# Swapping side chains on a minibinder for a PaaI family thioesterase

The target is a PaaI family thioesterase from an unclassified Sphingomonas.

Target sequence: MNTSPDPQLVRAALEQVSASQGFNAWLKVGIVDLHTDGVTIEVELRAELSQHHGAAHGGIVGALADTAASWAAATVAGDVRTASYTIHFLKAARGTRLRAVGTVLKAGRRQVSVEVKVHAGDGGDDWGAPVAVMLASVAPVAN

Starting minibinder: SELERLKREIIRDIREIFGRIMEKYGKHPAFNFLENNALAVFENPDASLAELKSALSILVKQIGALKEAAGGFPPEIQAVYDRLKRSLSELLAM

Every structure and binding outcome here comes from computational prediction, not from measurement.

## Candidate 1: Y25→E and G26→P

The starting design is our first reference. Its Y25, in helix 1, lies against target D6 and L9 and forms a backbone-to-backbone hydrogen bond with D6. Binder G26, in the following loop, grazes target P5.

Computed binding goes down sharply, and the candidate cannot be placed reliably on the target. Glutamate may be repelled by D6, and proline may forbid a turn that glycine allows. Either could be enough.

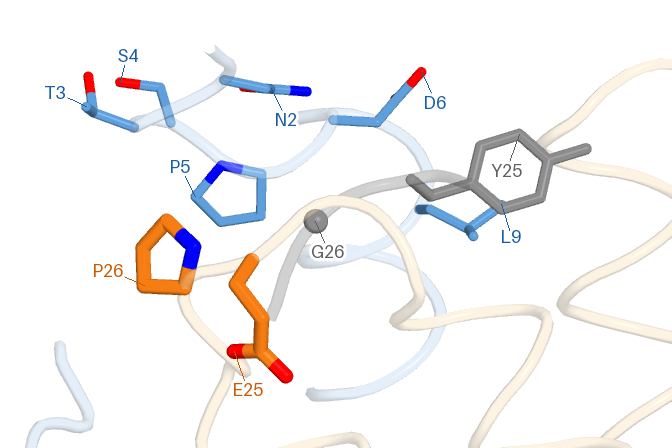
Y25→E and G26→P overlaid on the reference pose near target P5, D6 and L9, with old side chains gray, new ones orange and target residues blue. Only one of the repeated predictions is pictured each time, with dashes for its possible hydrogen bonds; the text follows the consensus of the predictions, so the two can differ.

## Candidate 2: A30→V and L59→F

Binder A30, in helix 2, sits against target A13 and L14. L59, in helix 3, has no lasting contact with the target.

The pair sends computed binding down. V30 keeps both contacts and adds target V10, while F59 stays out of the interface. Touching more is evidently not enough: valine may crowd a snug site, or phenylalanine may disturb the binder itself.

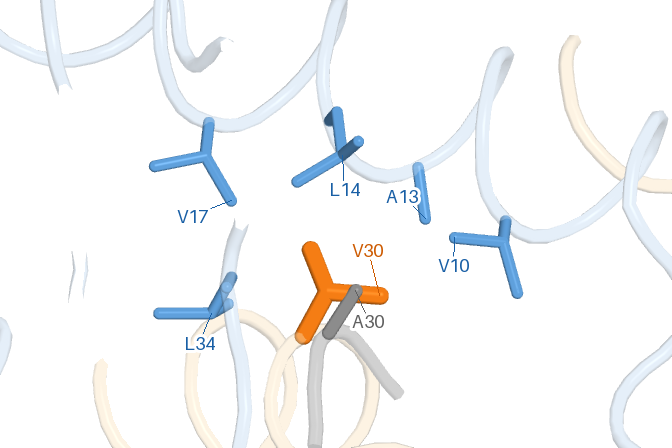
A30→V beside target V10, A13 and L14.

## Candidate 3: R15→K and I21→V

Both swaps fall in binder helix 1, where R15 is clear of the target and I21 only brushes target L9.

Computed binding goes up, making this the new reference. The swapped positions touch no more than before, but binder H28 now reaches target L34, and binder P29 reaches target T75. The binder may settle a little differently, though neither swap can be credited alone.

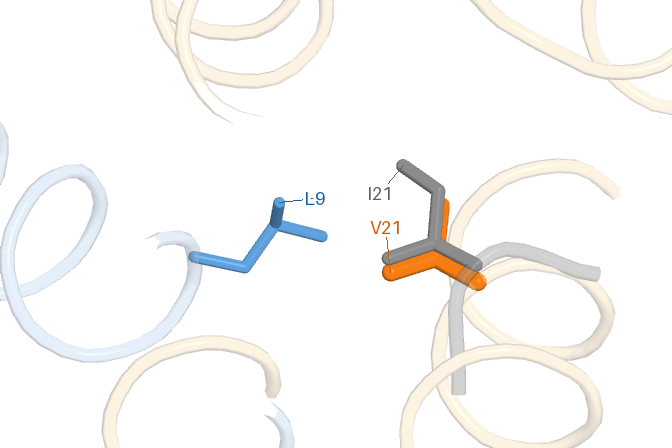
I21→V beside target L9.

## Candidate 4: E43→A and Q62→M

E43, in binder helix 2, skims target N143. Q62, in helix 3, rests against target Q16.

A large drop in computed binding follows. A43 loses touch with the target, while M62 still meets Q16. Elsewhere, binder L66 picks up target L9, but binder F31 loses target V10 and binder A65 loses Q16. Methionine may be a poorer neighbor for the polar Q16, although the shortened side chain at 43 could also matter.

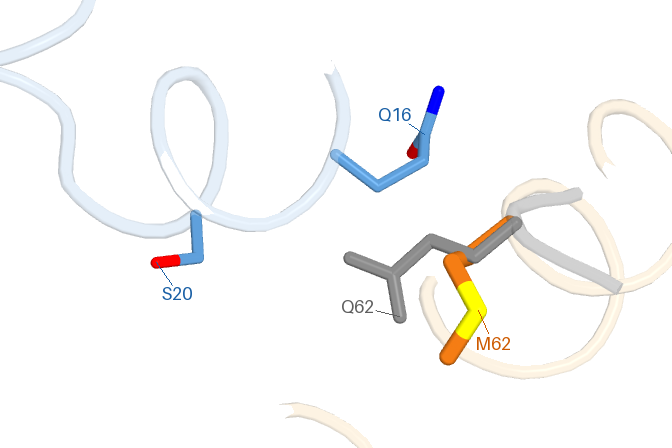
Q62→M with target Q16 and S20.

## Candidate 5: F33→Y, A65→M and L66→I

Binder F33 occupies a hydrophobic patch formed by target V17, L34, W71, A74 and T75. On binder helix 3, A65 meets target Q16, and L66 meets target A12 and A13.

Computed binding falls steeply, with no dependable pose. Tyrosine may push a hydroxyl into greasy surroundings, methionine adds bulk, and isoleucine branches closer to the backbone than leucine. Their effects cannot be separated.

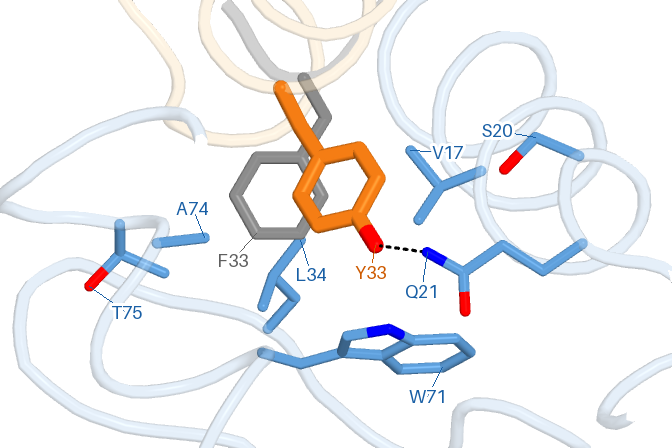
F33→Y with target V17, L34, W71, A74 and T75.

## Candidate 6: R8→A, F33→I and N37→G

Binder R8 lies away from the interface, F33 fills the hydrophobic patch around target V17 and W71, and N37 lightly touches target S20 and Q21.

This time computed binding goes up, and the reference takes on all three swaps. I33 keeps target V17, L34 and A74 but gives up W71 and T75. G37 grazes target D79, binder N36 gains target G78, and binder F31 loses target V10. The patch evidently does not require an aromatic ring. Smaller side chains may let helix 2 approach the target's G78 loop.

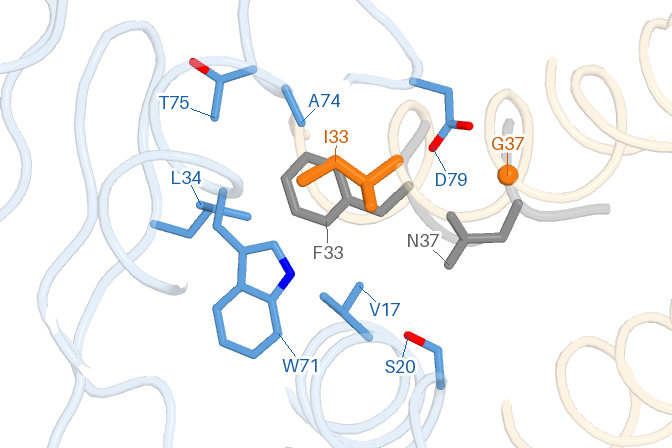
F33→I and N37→G near target V17, L34, A74 and D79.

## Candidate 7: Y25→E and A70→K

Binder Y25 holds target D6 and L9, and binder A70 just reaches the same L9.

Computed binding drops a long way, and the model finds no convincing placement. Y25→E has now lost even with G26 intact, which casts suspicion on the glutamate. Still, both swaps bring charge near the nonpolar L9, so lysine may share the blame.

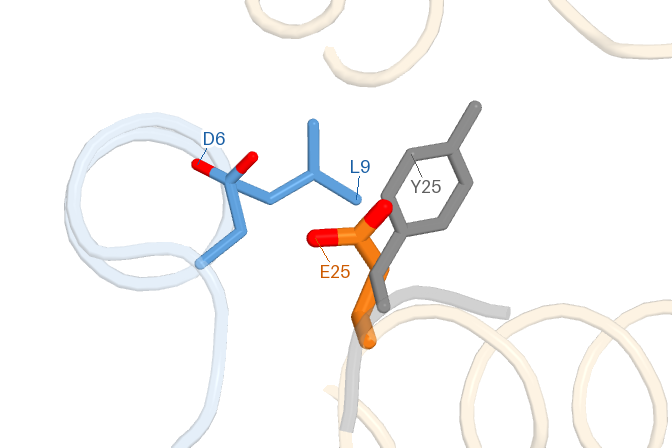
Y25→E overlaid on the reference pose beside target D6 and L9.

## Candidate 8: M22→A and E43→F

M22, in binder helix 1, makes no regular target contact, while E43 sits at the fringe near target N143.

Computed binding stays about level, so the reference is unchanged. F43 does lie more fully against N143. A hydrophobic ring may earn little beside a polar residue at the rim, or trimming M22 may cancel a gain.

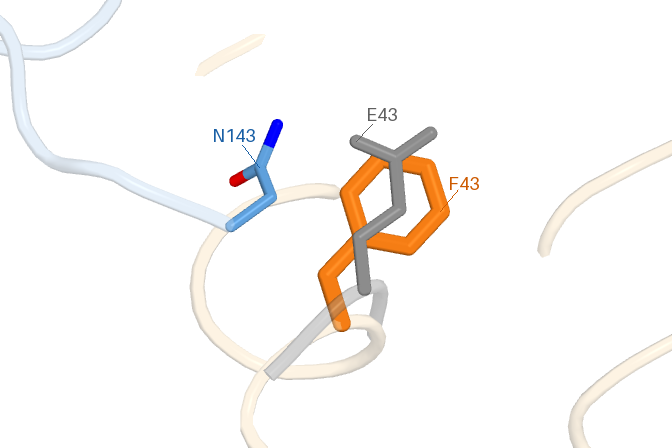
E43→F beside target N143.

## Candidate 9: Y25→W and F31→M

Two binder aromatics change together: Y25, which contacts target D6 and L9, and F31, which covers target L9 and A13.

Down goes computed binding, by a wide margin. The binder shifts, and neither new residue keeps hold of the target. Both replacements are hydrophobic, so the original rings probably contribute a particular shape around L9.

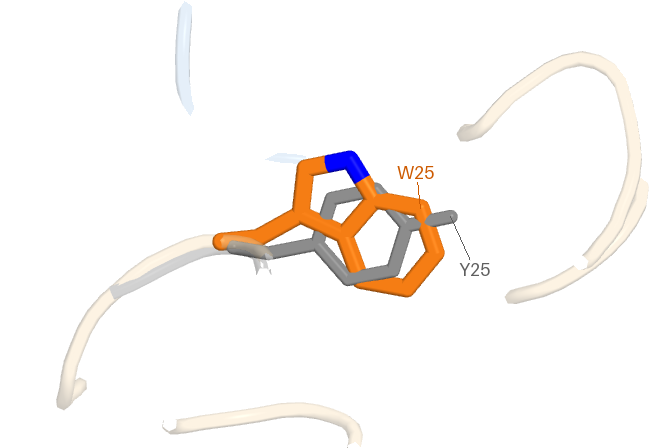
Y25→W with the reference binder overlaid on the candidate's pose, and no target residue near enough to draw.

## Candidate 10: G26→E and L34→F

Binder G26 brushes target P5. The binder's own L34, in helix 2, nestles among target A13, Q16 and V17.

The result is a steep fall in computed binding and an uncertain pose. Phenylalanine may be too broad to fit against that target helix, and glutamate may restrict a loop that relies on glycine's flexibility.

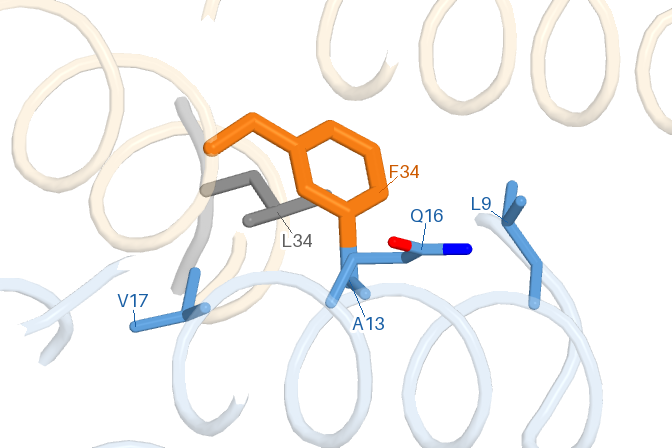
Binder L34→F with target L9, A13, Q16 and V17.

## Candidate 11: A30→R and F31→L

These binder neighbors both touch target A13, with A30 also meeting target L14 and F31 meeting target L9.

Computed binding goes far down, and no trustworthy complex emerges. Arginine is long and charged for a site that holds a methyl group, which fits the suspicion of crowding raised by valine. Leucine may also cover less of the surface than F31 does.

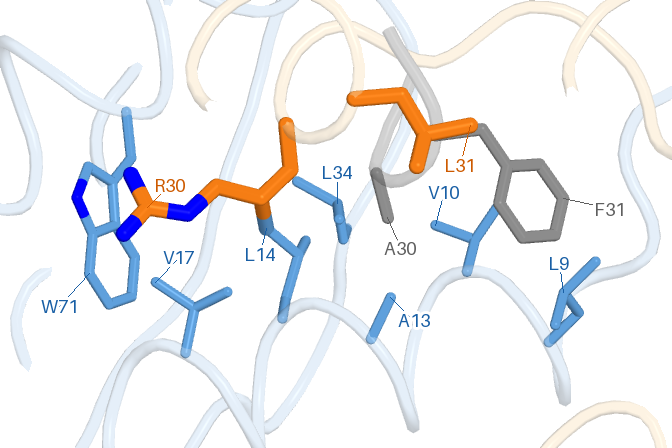
A30→R and F31→L near target L9, V10, A13 and L14.

## Candidate 12: L34→H and N36→H

Binder L34 lies against target A13, Q16 and V17, and binder N36 against the target's loop residue G78.

With both histidines in, computed binding plunges and the pose is unresolved. Like phenylalanine, histidine puts a flat ring in leucine's place, and it adds polarity beside A13 and V17. Its effect at 36 is unknown.

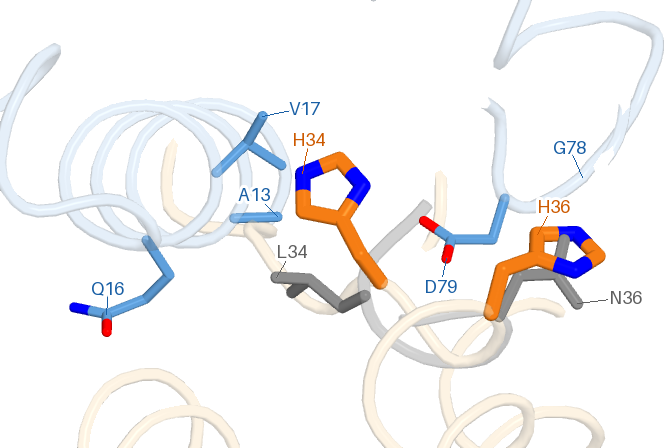
Binder L34→H and N36→H overlaid on the reference pose near target A13, Q16, V17 and G78.

## Candidate 13: G26→L, P29→Q and A65→Y

Binder G26 skims target P5, and A65 touches target Q16. Binder P29, at the start of helix 2, fits against target L34, H35 and T75.

Computed binding suffers a large loss, leaving no credible pose. Proline offers a compact nonpolar ring and suits the first turn of a helix, so glutamine could cost both fit and rigidity. The added bulk at 26 and 65 is just as suspect.

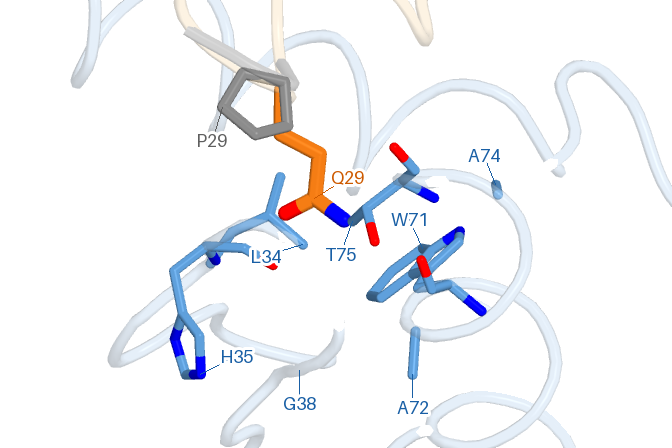
P29→Q overlaid on the reference pose with target L34, H35 and T75.

## Candidate 14: A40→S and E43→R

Toward the end of binder helix 2, A40 rests against target D79 and E43 barely reaches target N143.

Computed binding goes up, and this candidate becomes the reference. S40 keeps the contact with D79 and adds a hydrogen bond, while R43 lies against N143. A small hydroxyl is a natural partner for aspartate, and replacing a negative charge with a positive one may also suit this polar edge. Since phenylalanine reached N143 without a net gain, that contact alone is an unlikely explanation.

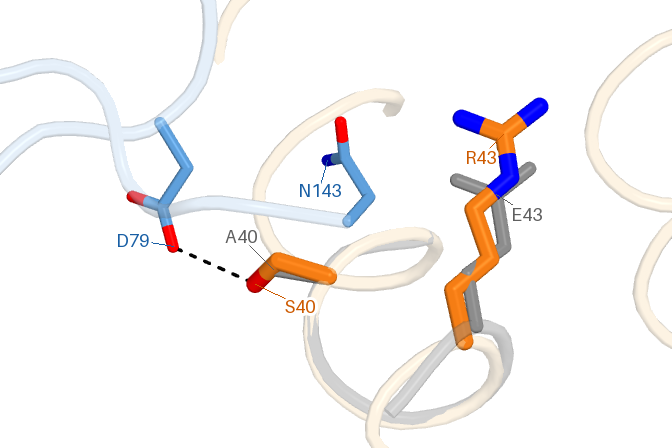
A40→S and E43→R with target D79 and N143.

## Candidate 15: K24→A and I33→V

Binder K24 does not engage the target, whereas I33 touches target V17, L34 and A74.

Computed binding drops heavily. V33 retains V17 and A74 but no longer reaches target L34, which both phenylalanine and isoleucine did. Valine is probably too short for the patch, though losing K24 could contribute indirectly.

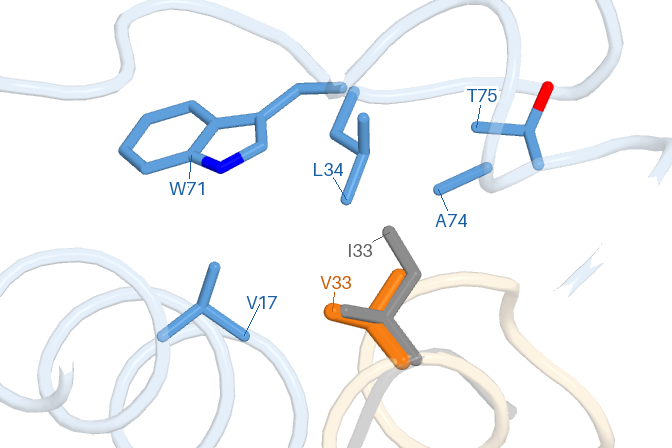
I33→V with target V17, L34 and A74.

## Candidate 16: V21→R and Y25→W

Binder V21 grazes target L9. One helical turn along, Y25 contacts both L9 and target D6, including the backbone hydrogen bond.

A sharp decline in computed binding results. R21 makes no stable contact, and W25 keeps L9 but loses D6 altogether. The bond uses backbone atoms, yet it is missing in both tryptophan candidates, suggesting that the side chain helps position the backbone.

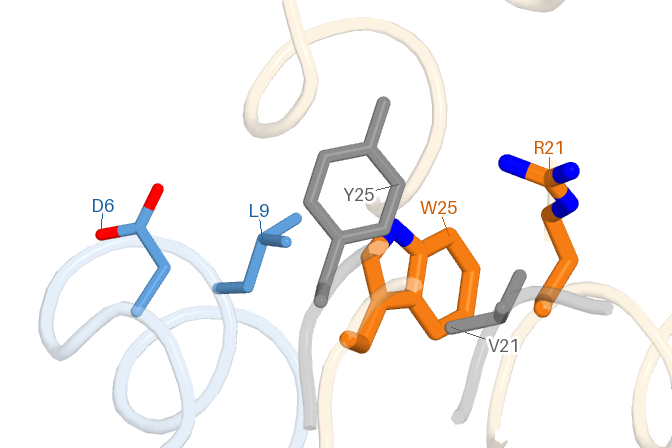
Y25→W and V21→R near target D6 and L9.

## Candidate 17: G26→S and A69→I

Binder G26 lightly touches the target's N-terminal stretch, N2 through P5. A69, in helix 3, skims target Q8, L9 and A12.

Computed binding goes down, despite several new contacts. I69 presses against Q8 and L9, and S26 grazes target V10. Binder F31 gains V10, binder L66 gains L9, and binder Q62 forms a backbone-mediated hydrogen bond with target Q16.

However, binder Y25 loses target D6, hydrogen bond included, and binder H28 loses target P5. The grip near the target's N-terminus seems worth more than these additions.

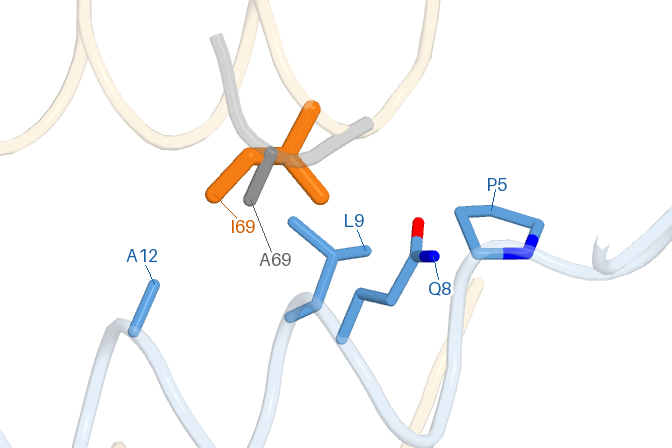
A69→I with target P5, Q8, L9 and A12.

## Candidate 18: L34→Q and A70→Q

Binder L34 sits against target A13, Q16 and V17, while binder A70 is at the edge of target L9.

The two glutamines take computed binding far down, and the binder's position becomes doubtful. Both put polar amides beside nonpolar surface. Given the earlier results with phenylalanine and histidine, position 34 likely needs leucine's shape as well as its hydrophobicity.

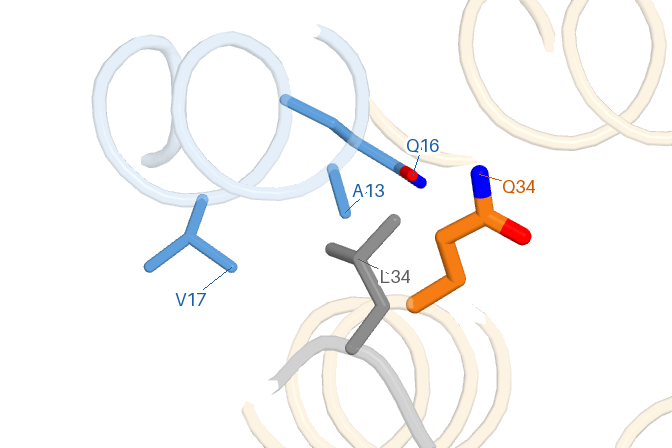
Binder L34→Q with target A13, Q16 and V17.

## Candidate 19: G26→V and L66→W

Binder G26 brushes target N2 through P5, and binder L66 lies against target A12 and A13.

Computed binding goes down greatly. The binder adopts another pose, in which V26 touches target T3 and W66 has no consistent target contact. Tryptophan may be too large for the close approach those alanines allow, and valine may distort the loop.

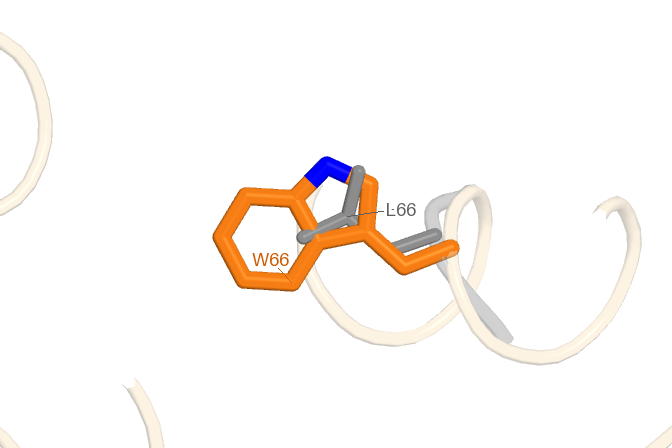
L66→W with the reference binder overlaid on the candidate's pose, and no target residue near enough to draw.

## The final design

Candidate 14 is the best overall, with a confidently predicted interface and computed binding far above the start. It carries R8→A, R15→K, I21→V, F33→I, N37→G, A40→S and E43→R.

Final sequence: SELERLKAEIIRDIKEIFGRVMEKYGKHPAFNILENGALSVFRNPDASLAELKSALSILVKQIGALKEAAGGFPPEIQAVYDRLKRSLSELLAM

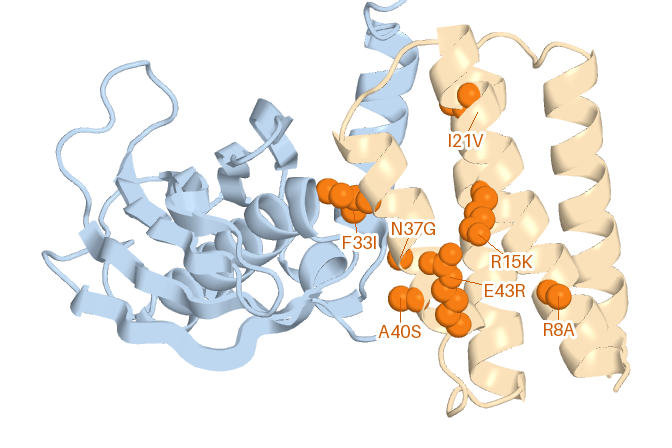
The final complex, with the target pale blue, the binder pale orange and side chains that differ from the start shown as orange spheres.

## What this target wants

The predictions favor a closely fitted hydrophobic face against the target helix running from L9 to V17. On the binder, that means a small A30, an aromatic F31 and leucines at 34 and 66, with Q62 and a small A65 beside target Q16. Binder position 33 does best in these designs as isoleucine, long enough to span target V17, L34 and A74.

Around that core, the favored binder keeps Y25 and its backbone hydrogen bond to target D6, followed by a flexible G26. Binder H28 touches target P5 and V10 and hydrogen bonds to the backbone of target L34, while binder P29 fits against target L34, H35 and T75. At the polar edge, binder N36 meets target G78, serine at 40 bonds to target D79, and arginine at 43 meets target N143.

Since swaps always came in groups, these preferences are inferences. The predictions argue against replacing binder Y25 or G26, enlarging 30, 65 or 66, shortening 33 to valine, and putting rings or polar groups at 34. They also disfavor charge beside target L9, and extra contacts that come at the cost of the hold on target D6.